# Side-chain swaps in a minibinder against a bacterial aldolase

The target is a probable 2-dehydro-3-deoxy-6-phosphogalactonate aldolase from Rhizobium meliloti. The site considered here consists mostly of loops.

Target sequence: MDRIPLPPMERPLIAILRGLKPEEAEGVVGALIETGFTAIEIPLNSPDPFRSIETAVKMAPAGCLIGAGTVLTTAQVERLADVGGRLMVSPNVEPAVIRLAATKGMVTMPGVFTPTEALAAAAAGASGLKFFPASVLGPSGITAIRAVLPGDLEIAAVGGVSEVNFADYAAIGIRSFGLGSSLYKPGMSAGDVRQRAIATLAAYDAVYGGQQ

Starting binder, 65 residues: GFDEIKRLVDENADHPALQTSAYQALKAIFKALMAKGLENLTDKDRSDLEFVAIYLAAMIDHARQ

Here is the predicted structure of the unmutated complex.
């Protein structure tokens, strides 16, 4: 099975909307898209998450990557496909989940914490790897695991990452991030999310903007 | 909160689906951070505890289904 690649993105940032309610989806997703985010996942431990995902899919322009996080089962992959999701993010490596999502044409980003998980995810054909929790691994832990992986495999740092530490990851060649509570927490308005998104993208550009 | 996660971790210590090296490593980190006492955690410790708790809760919930 050929690996489904991540699409080209000006800024390879995935917004993580844990706890998003369906009634908030249009406003919050809209704010993120309008500021420049092109990849959004809604964790399946959020309220009524497939309604929120479906809303996001319907409103997103062509080229935006919308899907789910905390995808743990093949049944959830099938539900994600049914609502038009194209991004599958998980906290763990379950090869059957990765393979089914890839068969359905989804971009897959399983979470890894050990070399065994990283190698298993690569062998299962993951589009990229989510190093999670990145703050626990640290830049040195990520570098050590990366050394046993194919050089062209996409990797992202997730967990404890925000605009304040992009530079630490840039120093080890990481350019992709999943961003959660720094962008969105339950109770934030769409306006609050917009302000956080603007600040986050400005900080990203300050670190990476000379590296086109 | 975290006390609830600790209870769930302890109650599920022998669950066959939770014996992976990744789960066991993150469980050990969770327990070490909890043992420091919440008032004694650095900002980084608090952030790490939060993400490890998210991971552990998701894996336990999945295993129990």

The target offers nonpolar surface at Leu72, Phe113, Phe132, Pro133 and Val136, a stretch without side chains at Gly159 and Gly160, and polar groups at Arg18, Thr114, Glu117 and Ser135. The binder faces it with helices 2 and 3.

Every structure and outcome here reflects a computed picture of the interface, with no laboratory measurement behind it. Each candidate makes swaps in the parent, the best binder so far, and is compared with it.

## Ala22Asn, Leu26Phe and Phe51Tyr

On helix 2, Ala22 touches target Glu117 and Leu26 meets target Phe113 and Pro133. On helix 3, Phe51 lies against target Phe132, Pro133, Gly159 and Gly160. The three swaps are computed to be strongly unfavorable. The binder has no reliable placement, so contacts cannot identify the cause.

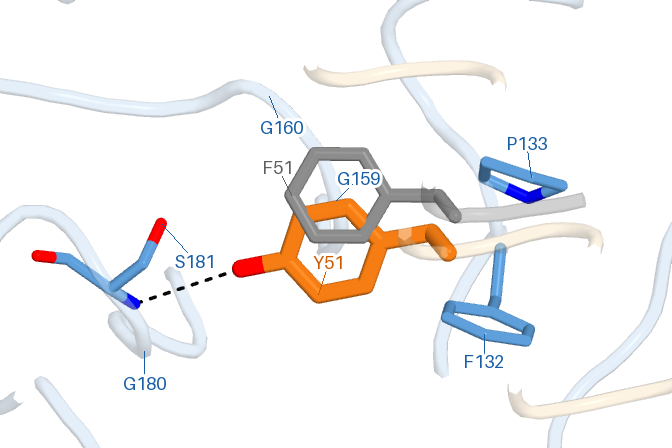
Phe51Tyr is shown with the old side chain gray, the new one orange, and target residues, including Phe132, Pro133, Gly159 and Gly160, blue. Throughout, dashed lines are the polar contacts of just the one model drawn; a bond that most other predictions lack is treated as absent in the text.

## Phe51Thr, Ile54Gln and Met59Asn

Polar residues replace three helix 3 side chains: Phe51 by the target's glycine pair, Ile54 against target Arg18, and Met59 against target Asn92. The computed result is highly unfavorable. No dependable binding arrangement emerges, perhaps because too much nonpolar surface disappears at once.

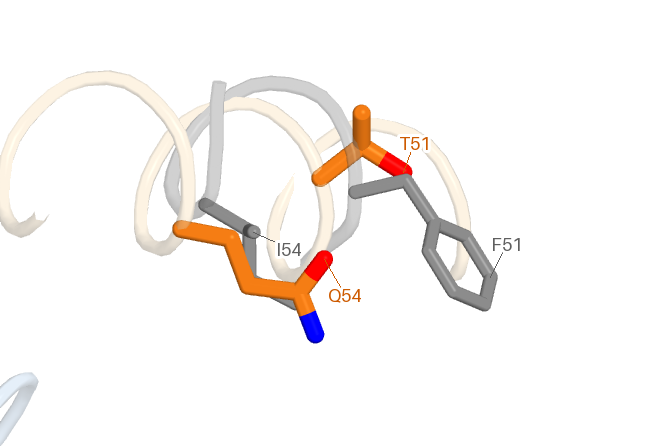
Phe51Thr and Ile54Gln appear with the parent overlaid on the new pose and no target residue near enough to draw.

## Leu26Arg

A long, positively charged side chain replaces the leucine touching target Phe113 and Pro133. This single swap is computed to be strongly unfavorable.

Arg26 retains target Phe113 and forms a salt bridge with target Glu117, but the binder shifts. Although its Ile29 gains contacts, its Lys44 loses a hydrogen bond to target Ser135, Asp48 leaves target Val136, and Phe51 leaves target Pro133. The charge pair apparently comes at the expense of helix 3's fit.

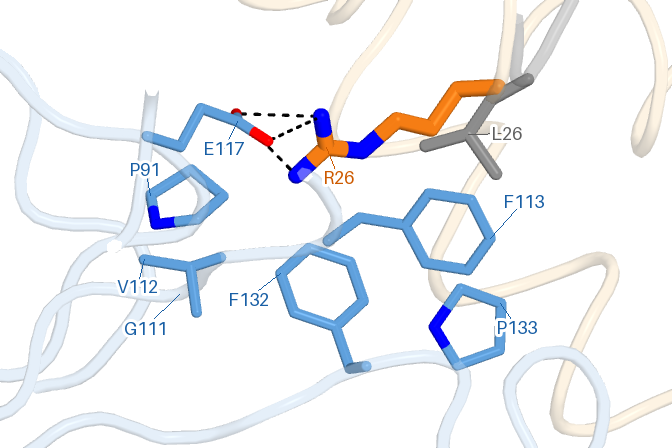
Leu26Arg is shown among target Phe113, Glu117, Phe132 and Pro133.

## Leu26Phe, Lys44Asn and Phe51Ser

In the parent, Leu26 and Phe51 both touch target Pro133, while Lys44 on helix 3 hydrogen-bonds to the backbone of target Ser135. Replacing all three is computed to be very unfavorable. Phe26 adds contact with target Phe132, but Asn44 has no lasting partner and Ser51 falls short of the target glycines. The shorter side chains probably lose more than the new ring supplies.

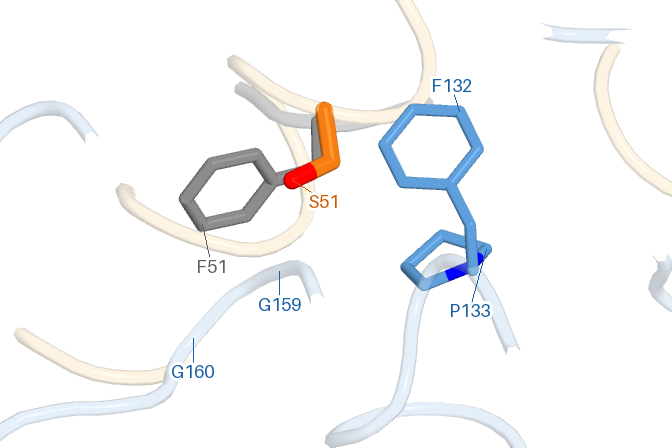
Phe51Ser is drawn beside target Phe132, Pro133, Gly159 and Gly160.

## Leu26Trp, Phe51Tyr and Met59Val

This candidate enlarges Leu26 beside target Phe113, adds a hydroxyl to Phe51 beside the target glycines, and shortens Met59 beside target Asn92. Computation finds it strongly unfavorable. Its position on the target is uncertain, leaving crowding by the larger residues only a possibility.

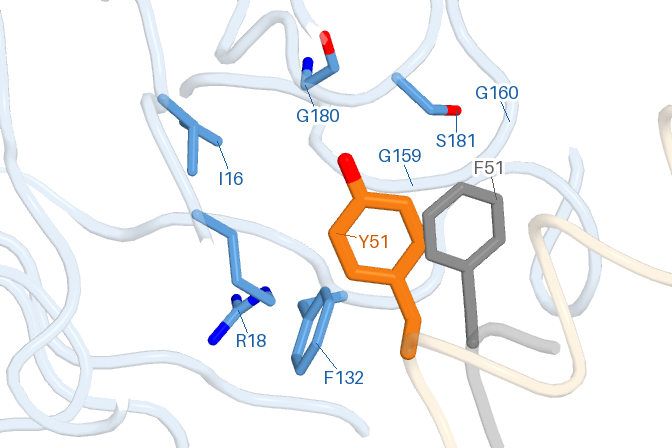
Phe51Tyr appears with target Arg18, Phe132, Gly159 and Gly160.

## Ser21Leu, Lys44His and Val52Trp

Binder Ser21 grazes target Thr114, Lys44 bonds to target Ser135, and Val52 lightly brushes target Pro133 and Val136. Together, their swaps are computed to be highly unfavorable, and no trustworthy pose results. One possible reading is that a lightly touching position need not have room for a bulky residue.

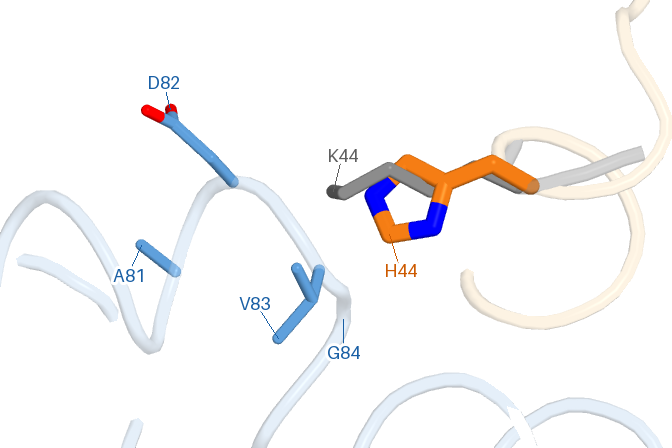
Lys44His is shown near target Ala81, Asp82, Val83 and Gly84, with the parent overlaid on the new pose.

## Ala22Leu, Leu26Gln and Met59Arg

The outgoing residues touch target Glu117, Phe113 with Pro133, and Asn92, respectively. A strongly unfavorable outcome is computed. The binder cannot be placed with confidence, so the cause is unresolved, and the starting design remains the parent.

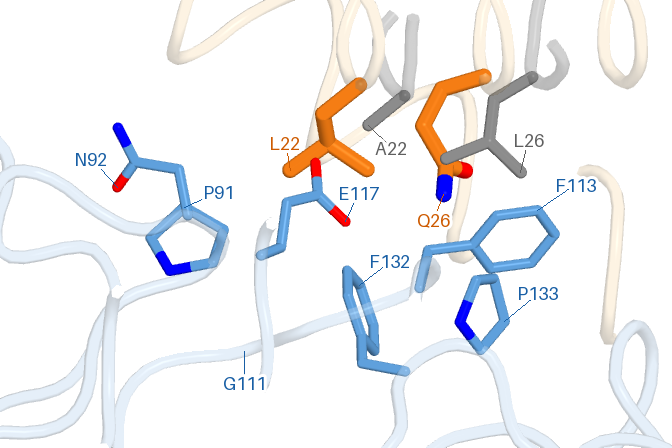
Ala22Leu and Leu26Gln are drawn near target Phe113, Glu117 and Pro133.

## Leu26Arg, Ala32Gly and Ile54Trp

Binder Leu26 rests against target Phe113 and Pro133, Ala32 on helix 2 has no regular target partner, and Ile54 meets target Arg18. The combination is computed to be favorable and becomes the parent.

Arg26 again touches target Phe113 and pairs with target Glu117, while Gly32 stays out of contact. Trp54 spans target Arg18, Thr70, Pro91 and Phe132. Binder Ile29 gains target Val136, and binder Tyr55 loses target Phe132.

Because Leu26Arg alone is unfavorable, the difference lies with one or both companions. Tryptophan's broad ring plausibly steadies helix 3, although its effect is not separated from that of Gly32.

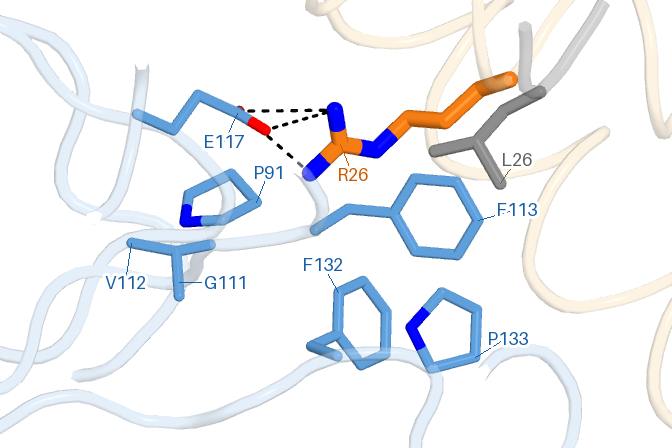
Leu26Arg appears with target Pro91, Phe113, Glu117 and Phe132.

## Asp48Asn

Asp48 on helix 3 hydrogen-bonds to target Ser135 and touches target Val136. Removing its charge is computed to be about neutral, and the parent stays. Asn48 preserves both interactions, although binder Lys44 loses its backbone hydrogen bond. Position 48 seems not to require a negative charge.

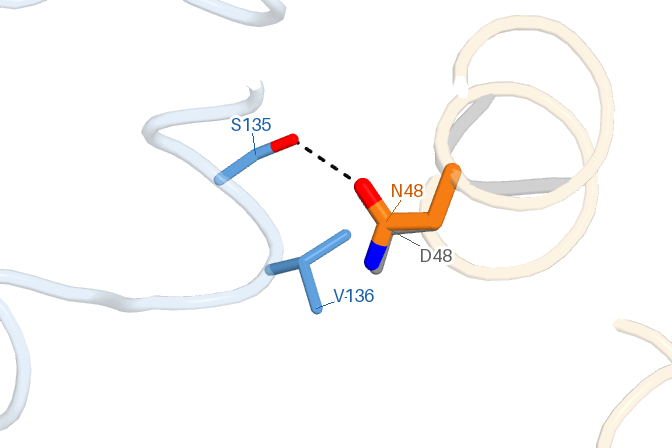
Asp48Asn is shown beside target Ser135 and Val136.

## Phe51Asn, His62Met and Arg64Lys

Along helix 3, Phe51 reaches the target glycines, His62 touches target Leu72, and Arg64 makes no lasting contact. These swaps are computed to be unfavorable. Met62 keeps target Leu72 and adds Thr73, but Asn51 misses the glycines and binder Trp54 loses target Thr70 and Pro91. Poorer aromatic packing is a likely explanation.

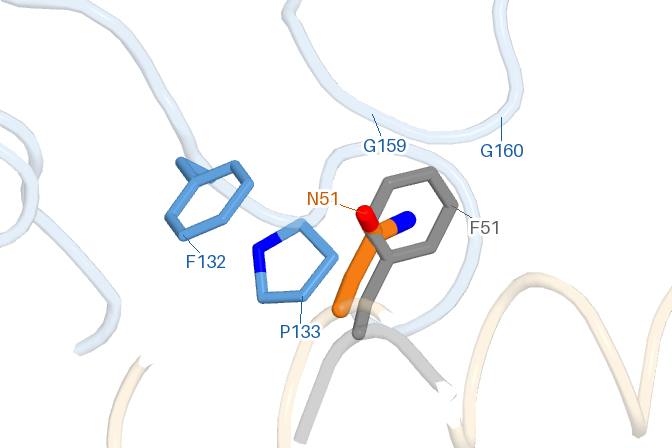
Phe51Asn is drawn with target Phe132, Pro133, Gly159 and Gly160.

## Ser21Pro, Phe51Asp and His62Ala

Binder Ser21 skims target Thr114 and Thr116, Phe51 covers the target glycines, and His62 meets target Leu72. The computed effect is unfavorable. Pro21 has no stable contact, Asp51 keeps only target Phe132 and Pro133, and Ala62 scarcely reaches Leu72. Lost packing may be responsible, and proline can also disturb a helix.

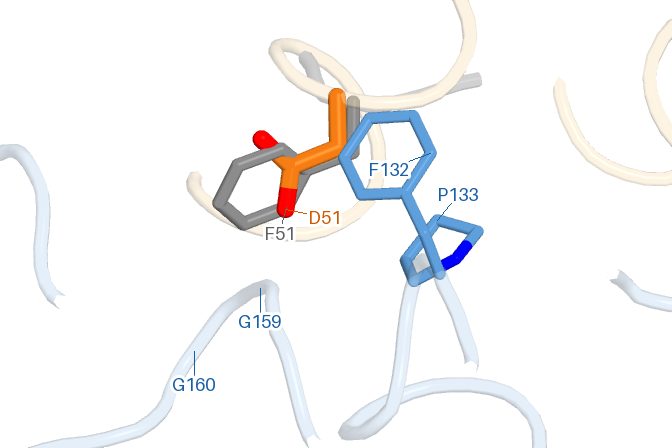
Phe51Asp appears beside target Phe132, Pro133, Gly159 and Gly160.

## Ala58Val

Ala58 on helix 3 has no consistent contact with the target. Valine here is computed to be slightly favorable and is carried forward. Val58 reaches target Leu72, suggesting that its extra methyl groups fill a small gap beside a nonpolar partner.

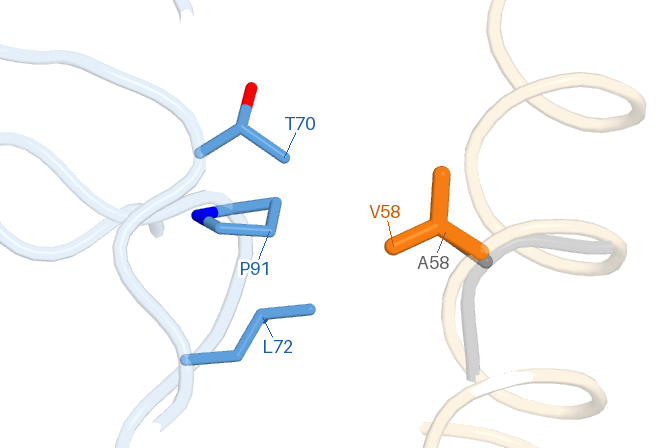
Ala58Val is shown near target Thr70, Leu72 and Pro91.

## Phe51Thr, Tyr55Val and Val58Thr

In this parent, Phe51 lies over the target glycines, Tyr55 touches target Pro91, and Val58 touches target Leu72. The candidate is computed to be strongly unfavorable.

Thr51 loses the glycines, Val55 meets target Phe132 instead of Pro91, and Thr58 retains Leu72. Binder Trp54 and Met59 also lose target Thr70 and Asn92, respectively. Removing two rings probably loosens this face, and the incoming beta-branched residues are relatively poor helix formers.

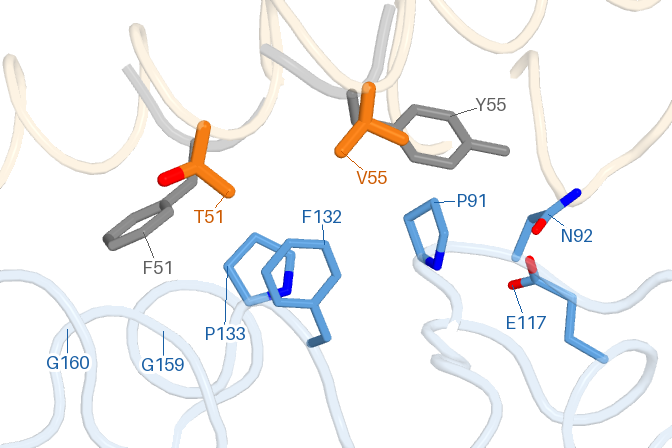
Phe51Thr and Tyr55Val are drawn among target Pro91, Phe132, Pro133, Gly159 and Gly160.

## Asp3Glu, Ile5Val and Ala22Gly

Asp3 and Ile5 sit on helix 1 without persistent target contacts, while Ala22 touches target Glu117. Computed to be favorable, this candidate becomes the parent.

Glu3 and Val5 remain off the interface, and Gly22 only brushes target Thr114 and Glu117. However, binder Ser21 now hydrogen-bonds to Thr114, and binder Arg26 to the backbone of target Phe132. Removing a methyl group may let helix 2 settle closer, though the helix 1 swaps could also contribute.

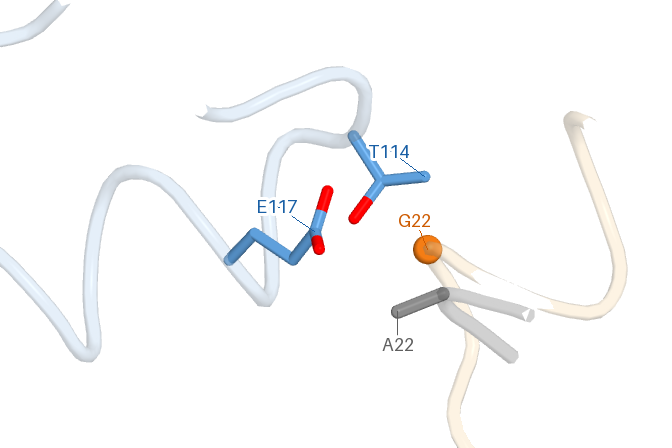
Ala22Gly appears with target Thr114 and Glu117.

## Gly22Ala, Arg26Phe and Phe51Asp

Binder Gly22 grazes target Thr114 and Glu117, Arg26 engages target Phe113, Glu117 and Phe132, and Phe51 covers the target glycines. Swapping them is computed to be slightly unfavorable.

Ala22 regains its Glu117 contact, but the salt bridge, the glycine contacts and the hydrogen bonds from binder positions 21 and 26 disappear. Phe26 nestles against target Phe113, Phe132 and Pro133, which may compensate, but the contacts do not fully explain so mild a penalty.

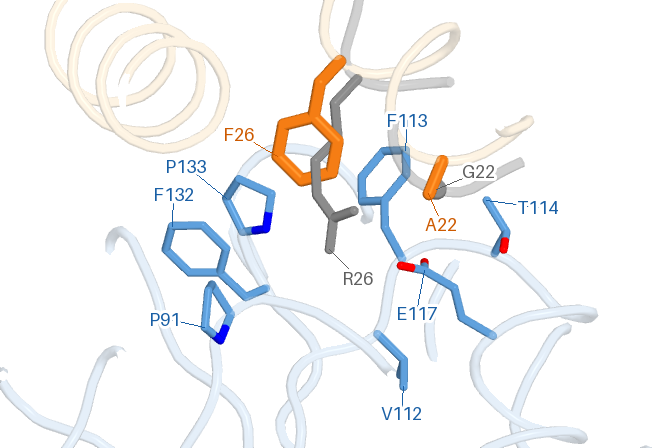
Arg26Phe and Gly22Ala are shown with target Phe113, Thr114, Glu117, Phe132 and Pro133.

## Asp48His

Histidine replaces the aspartate that bonds to target Ser135 and touches target Val136. The computed outcome is essentially neutral, so the parent is kept. His48 adds a hydrogen bond to the Ser135 backbone, while binder Lys44 loses its own and binder Val58 leaves target Leu72. Gains and losses appear to cancel.

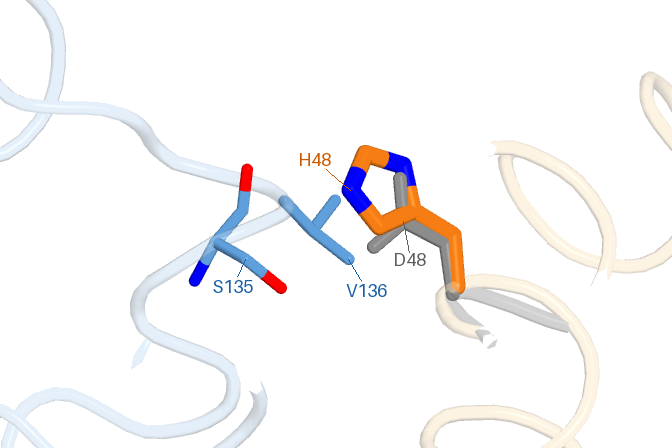
Asp48His is drawn beside target Ser135 and Val136.

## What this target wants from a binder

The best design carries Asp3Glu, Ile5Val, Ala22Gly, Leu26Arg, Ala32Gly, Ile54Trp and Ala58Val. It is computed to be far more favorable than the start, with a confidently predicted interface.

Final sequence: GFEEVKRLVDENADHPALQTSGYQARKAIFKGLMAKGLENLTDKDRSDLEFVAWYLAVMIDHARQ

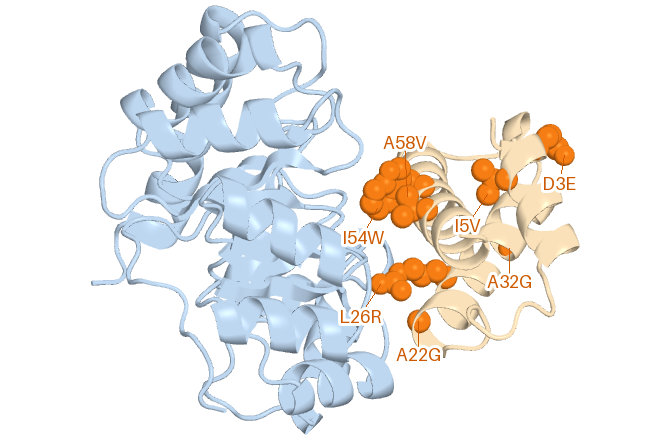
The whole final complex shows the target in pale blue and the binder in pale orange, with side chains that differ from the start as orange spheres.

On helix 3, the predictions favor an aromatic face: Phe51 across target Phe132, Pro133 and the glycine pair, Trp54 spanning target Arg18 to Phe132, and Tyr55 beside target Pro91. Binder Val58 and His62 cover target Leu72, and Met59 meets target Asn92. Binder Lys44 and Asp48 supply hydrogen bonds to target Ser135, with asparagine or histidine serving about equally at 48.

On helix 2, they favor Ala25 and Ile29 against target Phe113, and a tiny residue at 22 beside a serine at 21 that bonds to target Thr114. Arg26 complements target Glu117, but appears in favorable candidates only alongside Gly32 and Trp54.

The predictions argue against installing Arg26 alone and, less certainly, against adding bulk at binder positions 21 and 22 or replacing Phe51. Every candidate with those latter changes is computed to be unfavorable, although each carries other swaps too.